Reshaping a minibinder against a RelE/ParE family toxin

An arginine stands out on one helix of our target, its long, positively charged side chain lying between a small alanine and a glutamate. The target is a RelE/ParE family toxin from a type II toxin-antitoxin system of Bacteroidota, and facing it is a helical minibinder of 87 residues. The structures here are computed, so every effect on binding is a prediction rather than a measurement.

Here is the target: MSYNVIAVPKFKKELKKLAKKYPSLKAEFASLIRSLEIEPKQGKELGKNCYKIRLAIKSKGKGKSGGARVITNIAISNNIVYLLSIYDKADKENLTNKELIELLKAIK

Here is the starting binder: NEEEEKRKEIIRQQIKVQELTLEFLQQEINDLKVEYARAEAAFEAAGGKDKAIKEEMKEIRADLKKYKRLFKDFQAYRAAKEAELAQ

Folding the sequences together gives this model.
Amino acid sequence: MSYNVIAVPKFKKELKKLAKKYPSLKAEFASLIRSLEIEPKQGKELGKNCYKIRLAIKSKGKGKSGGARVITNIAISNNIVYLLSIYDKADKENLTNKELIELLKAIK
Amino acid sequence: NEEEEKRKEIIRQQIKVQELTLEFLQQEINDLKVEYARAEAAFEAAGGKDKAIKEEMKEIRADLKKYKRLFKDFQAYRAAKEAELAQ
Repeated sequence: MSYNVIAVPKFKKELKKLAKKYPSLKAEFASLIRSLEIEPKQGKELGKNCYKIRLAIKSKGKGKSGGARVITNIAISNNIVYLLSIYDKADKENLTNKELIELLKAIK
Repeated sequence: NEEEEKRKEIIRQQIKVQELTLEFLQQEINDLKVEYARAEAAFEAAGGKDKAIKEEMKEIRADLKKYKRLFKDFQAYRAAKEAELAQ
């Protein structure tokens, strides 16, 4: 049984911005989607059925490595993975509990 | 009924993610084609013997093959979800 992966509007906006900055994210995102459909519980558990996934990203041209973070929420009873937020690790260290609660408002 | 409409909306949202993924893969394929043409021109200008450029061309071809395969896979995944939606 596979999961349906759904992106909330905030995630889509953030993803498009980062994919312009880091072209390698386009292929990494495709791989992530397939893996989440099969294995939804990936990354560090944040509570509230939320997880933080690390993605490798490279700068355009020189191949400088970096990291993106993807925040997910898993609705187990409905077989849904919500993609809530994606950001450059350079721009944000850790999500606060308040930030996580704010992200969850996009669901429902 | 209300439950069936919720199920269909979830499938529609997943199709939208698959469409975004296809758009991304197409953009990456197009960018790699441009990079290959540029590398090919540089290889010719160097007399066709620059090993570093030849290796770059080989890596680009490998990535193109990989991303074209992934694109085909996602086309099939989207078609399967569209069929589910029609049920």

That arginine is the target's R34, and its neighbors are A30 and E37. The binder's first helix runs from the target strand bearing N4 and I6, across A30, to L15 and K26. Its second helix brings L70, F74 and Y77 alongside target A30 and R34. Each step swaps binder residues in the current lead, the best design so far, and is judged against it.

We begin with E28D+F74D, which is computed to be strongly unfavorable. Both aspartates form salt bridges, D28 with target K26 and D74 with target R34, but the ring that covered target A30, I33 and R34 is gone. Charge pairs may be poor compensation for that cover, though the two swaps are not separated here.

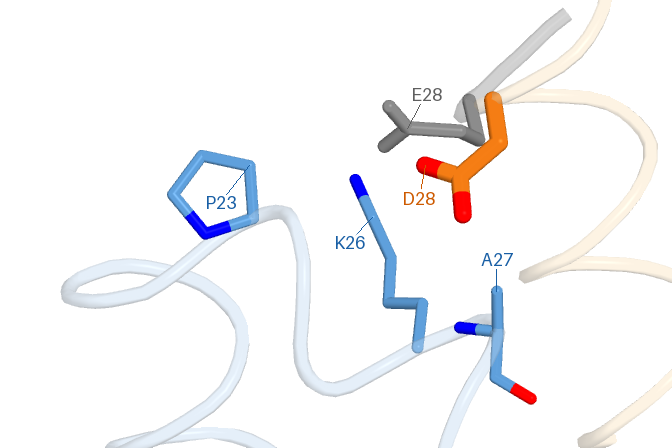
E28D near target P23, K26 and A27, with the old side chain gray, the new one orange and target residues blue. Dashes in these pictures mark polar contacts in a single prediction; the description keeps to bonds found in a majority of the models.

Next, L20Y is expected to reduce affinity sharply. The leucine only grazes target L15 and K16, and with tyrosine the binder cannot be placed reliably. Perhaps the ring lacks room, but there are no dependable contacts to tell us.

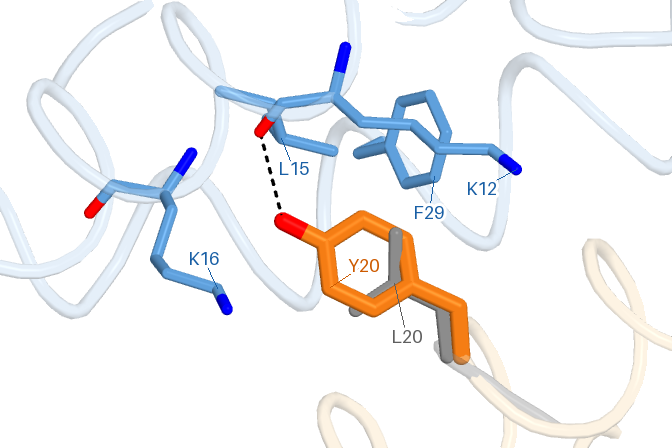
L20Y beside target K12, L15, K16 and F29.

Q14I is computed to be favorable. Glutamine rests against target N4 and hydrogen-bonds to E37; isoleucine gives up that bond and lies against target N4 and I6. Binder Q18 takes over the bond to E37, and binder V17 reaches target V5. Added nonpolar contact along the strand plausibly explains the gain, and this becomes the current lead.

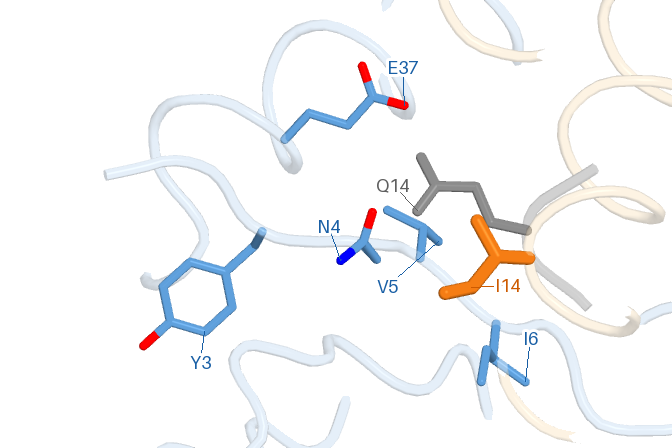
Q14I with target Y3, N4, V5, I6 and E37.

With L25Y+K81N, affinity is expected to fall steeply. In the lead, binder L25 sits on target A30 and binder K81 hydrogen-bonds to target N4. The variant has no trustworthy bound arrangement, so we cannot say which swap is responsible.

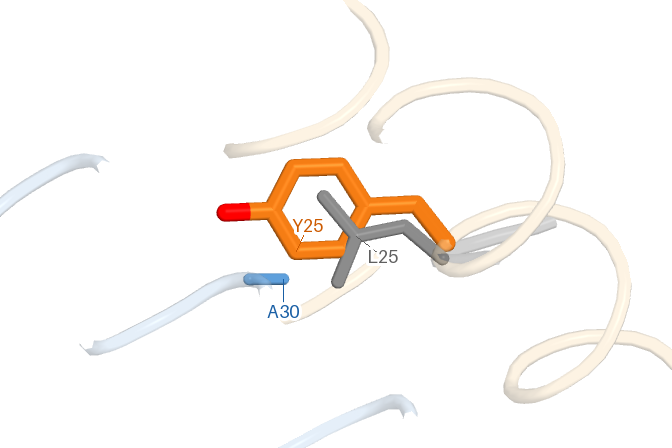
L25Y opposite target A30.

F24K+L70Y comes out as highly unfavorable in the computation. Binder F24 nestles among target L15, A19, K26 and F29, and binder L70 leans on target A30 and R34. After the swaps, the binder's placement is uncertain. A charge in that largely nonpolar hollow could be costly, but the tyrosine may contribute too.

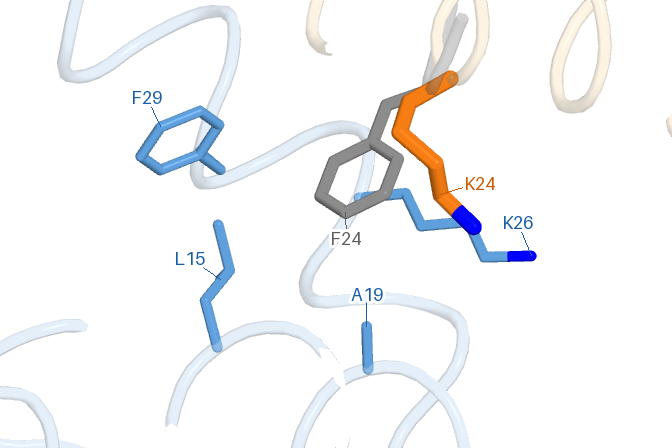
F24K, with the variant laid onto the earlier design's pose, among target L15, A19, K26 and F29.

Now take F74G, which is expected to reduce affinity. Where phenylalanine spans target A30, I33 and R34, glycine hardly reaches R34. The likely cost is lost packing, and glycine's flexibility may also weaken the helix.

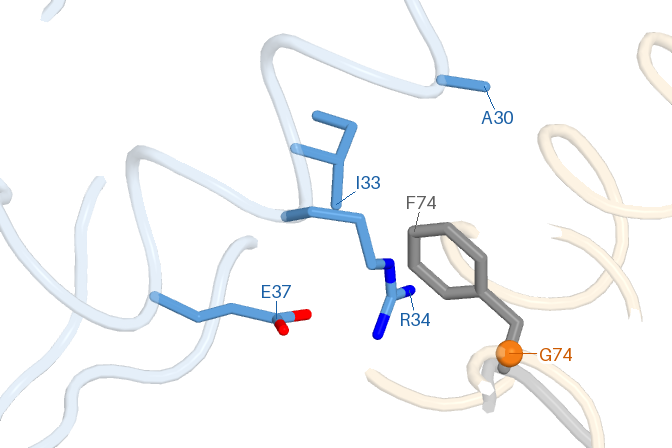
F74G facing target A30, I33, R34 and E37.

For I10L, the computed effect is neutral. Leucine settles against target I6 and I80, which the lead's isoleucine only brushes. The closer contact brings no evident advantage, and I10 stays.

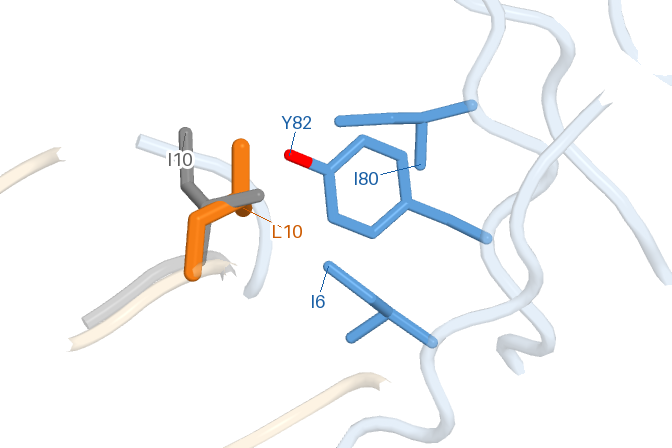
I10L near target I6, I80 and Y82.

L70R is computed to be unfavorable. Leucine's contacts with target A30 and R34 give way to an arginine that touches and hydrogen-bonds to target S31. That bond apparently does not repay the lost nonpolar contact, and a positive charge near R34 may add to the cost.

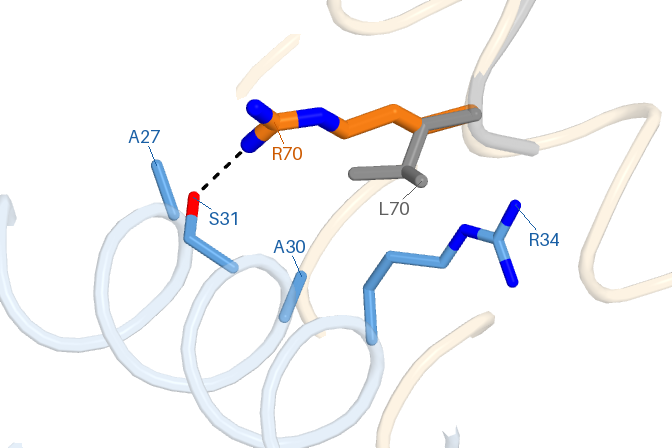
L70R with target A27, A30, S31 and R34.

We turn to L25W, expected to reduce affinity greatly. Tryptophan keeps leucine's contact with target A30 and extends to R34. Meanwhile, binder L70 loses target R34, binder F24 loses target A19, and binder Q18 loses its bond to target E37. The bulky ring seems to win its place at the expense of the wider fit.

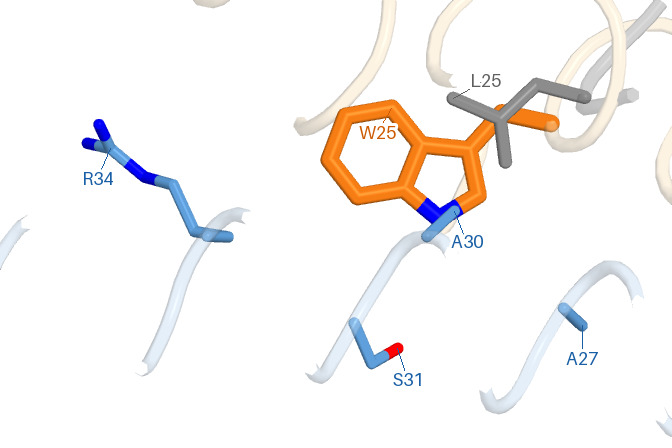
L25W against target A27, A30, S31 and R34.

At the same position, L25P is computed to be very unfavorable. The leucine that rests on target A30 is gone, and no convincing complex emerges. Proline cannot donate a backbone hydrogen bond, so it probably distorts the first helix.

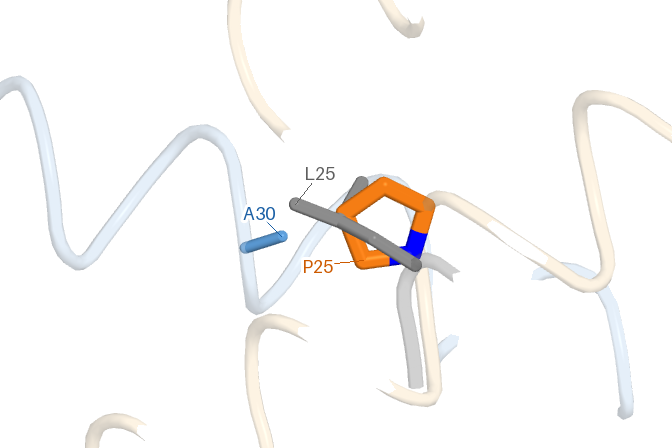
L25P beside target A30.

L25V is expected to reduce affinity. The shorter valine scarcely meets target A30, and binder F24 slips away from target A19. Together, these variants suggest that position 25 needs leucine's reach and comfort in a helix, without extra bulk.

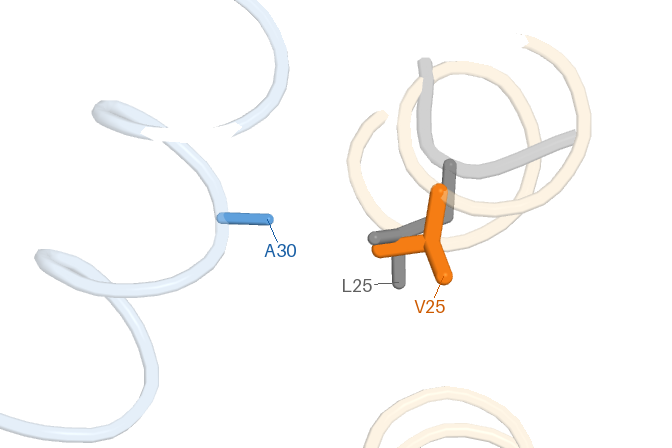
L25V next to target A30.

The pair V17T+L70V is computed to be unfavorable. Binder V17 fits among target V5, I6, A7 and I33; threonine keeps only the packing against I6, while hydrogen-bonding to the backbone of A7. At binder position 70, valine loses target A30 and nearly loses R34. Both swaps thin the nonpolar contact, so either could be responsible.

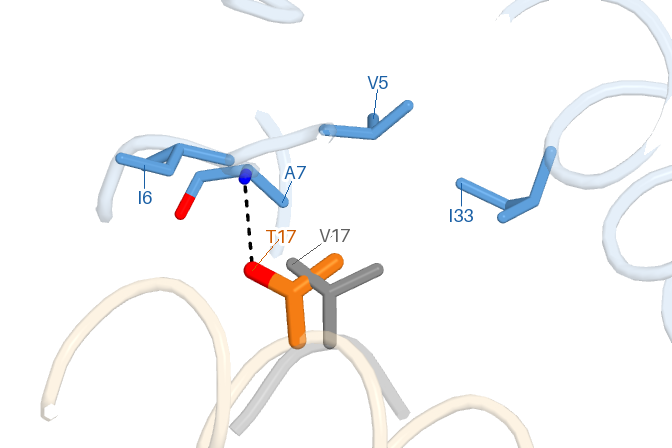
V17T among target V5, I6, A7 and I33.

For L20V+F74D, a large reduction in affinity is expected. Binder L20 lies against target F29 in this lead, whereas valine only skims L15 and F29. Aspartate again trades the ring's broad contact for a salt bridge to target R34. That fits the glycine result at position 74, although L20V may share the blame.

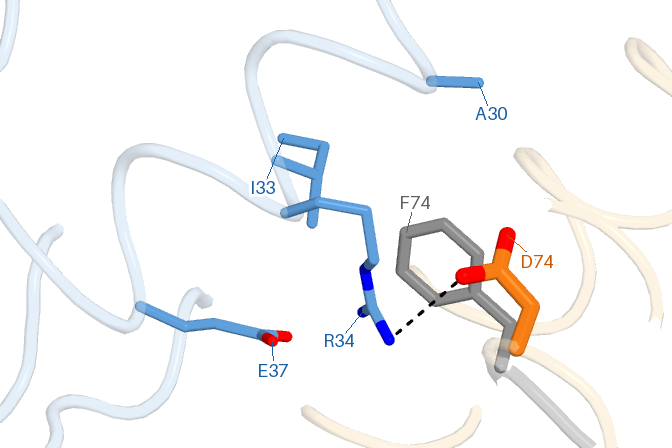
F74D with target A30, I33, R34 and E37.

E28K reverses a charge and is computed to be strongly unfavorable. Glutamate touches target A27, but lysine hydrogen-bonds to the backbone of target R54, outside the original site. The binder appears to have moved, possibly because the lysine is repelled by target K26.

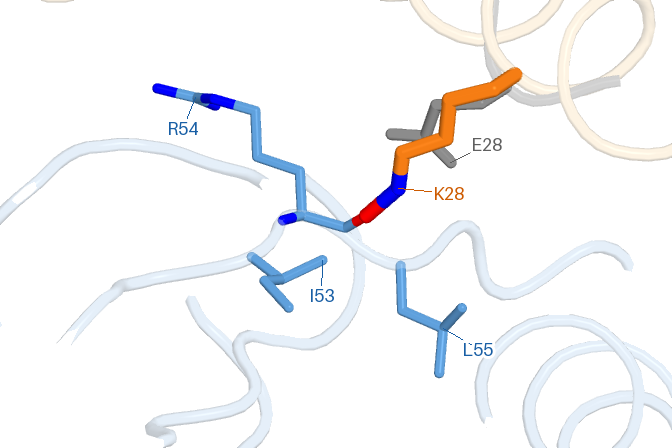
E28K, with the old binder laid onto the new pose, near target I53, R54 and L55.

On the second helix, Y77R is expected to enhance affinity. The lead's tyrosine hydrogen-bonds to target N4 and rests on E37. Arginine forms a salt bridge with E37 and lies along target R34. The attraction seems to outweigh having two positive charges close together. The current lead now carries Q14I+Y77R.

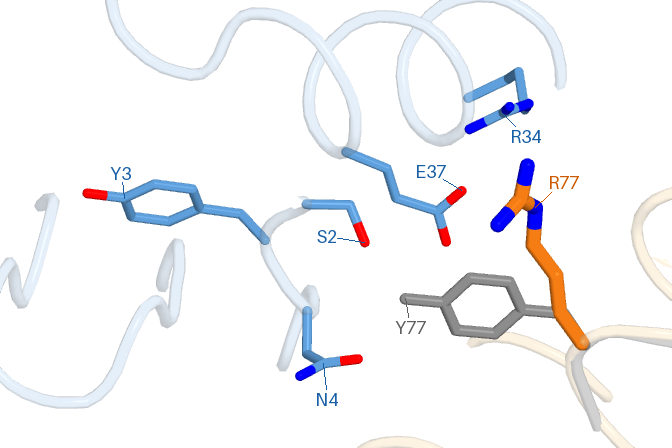
Y77R with target S2, Y3, N4, R34 and E37.

Q27E is expected to leave affinity about where it is. Both side chains lie against target K26, and a hydrogen bond to it becomes a salt bridge. Water may screen much of that attraction at the rim of the interface. We keep Q27.

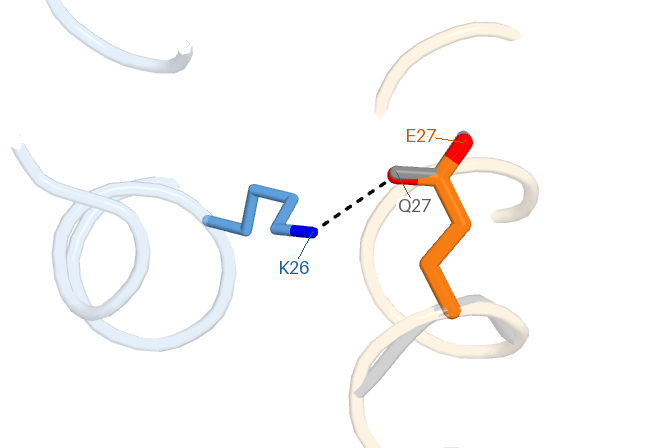
Q27E beside target K26.

F24L is computed to be unfavorable. Leucine retains target L15 and K26 but misses A19 and F29, which the ring reaches. Binder L20 shifts from target F29 to K12 and L15, and binder Q27 loses its hydrogen bond to target K26. The smaller side chain probably fills the hollow less well.

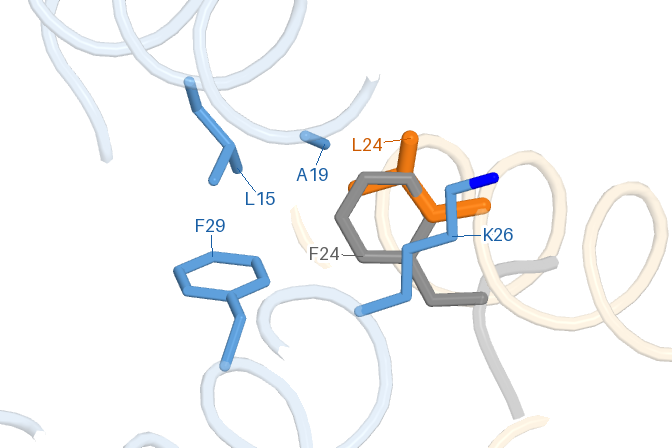
F24L among target L15, A19, K26 and F29.

With Q27W, the expected reduction in affinity is large. Tryptophan still touches target K26 but gives up glutamine's hydrogen bond. Binder E28 loses target A27, and binder L70 loses target R34, which gains a salt bridge from binder D73. Bulk may unsettle the fit, though these contacts do not fully explain so large an effect.

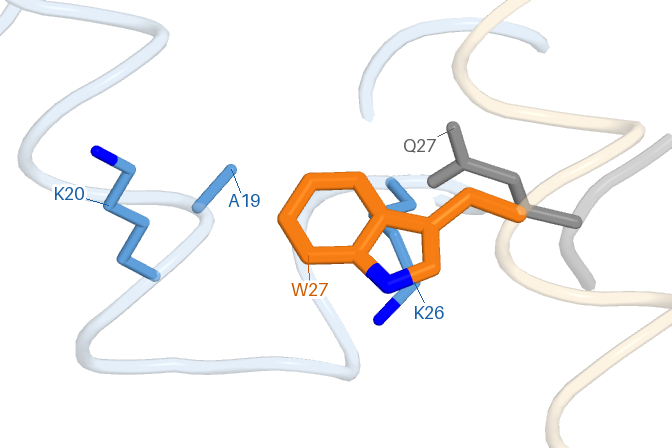
Q27W near target A19, K20 and K26.

I14H+F24L is computed to be favorable and becomes the current lead. Where isoleucine simply lies against target N4 and I6, histidine fits against N4 and E37, hydrogen-bonding to both and to the backbone of target V5. Binder I10 closes onto target N4, I6 and I80, while binder L24 again holds only target L15 and K26. Since F24L alone is computed to be unfavorable in the same lead, the gain points to histidine and, plausibly, its hydrogen bonds. H14 with F24 remains untested.

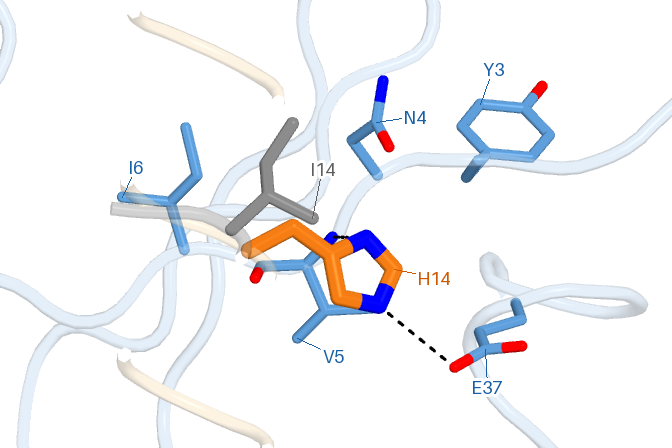
I14H with target Y3, N4, V5, I6 and E37.

This is the best design overall. It differs from the start by Q14H+F24L+Y77R, its interface is modeled with confidence, and the swaps together are expected to enhance affinity greatly.

Here is its sequence: NEEEEKRKEIIRQHIKVQELTLELLQQEINDLKVEYARAEAAFEAAGGKDKAIKEEMKEIRADLKKYKRLFKDFQARRAAKEAELAQ

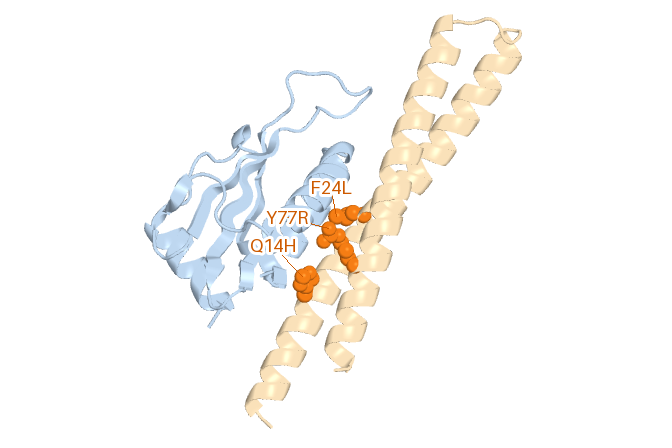
The whole final complex, with the target pale blue, the binder pale orange and side chains that differ from the start as orange spheres.

So what does this target want? At the polar patch around its N4 and E37, the predictions favor histidine at binder position 14, linking the target's strand and helix, and arginine at 77, pairing with E37. Across the middle they favor nonpolar cover: phenylalanine at binder position 74 over target A30, I33 and R34, leucines at 25 and 70, and probably valine at 17. The hollow by target L15 suits a hydrophobic residue at binder position 24, with phenylalanine preferred in the direct comparison, and leucine nearby at 20. Beside target K26, binder position 27 accepts glutamine or glutamate, and 28 is best left as glutamate.

The predictions disfavor large aromatic rings at binder positions 20, 25 and 27, proline or valine at 25, positive charge at 28 or 70, and loss of the ring at 74. They also suggest judging any new salt bridge or hydrogen bond by the packing it displaces.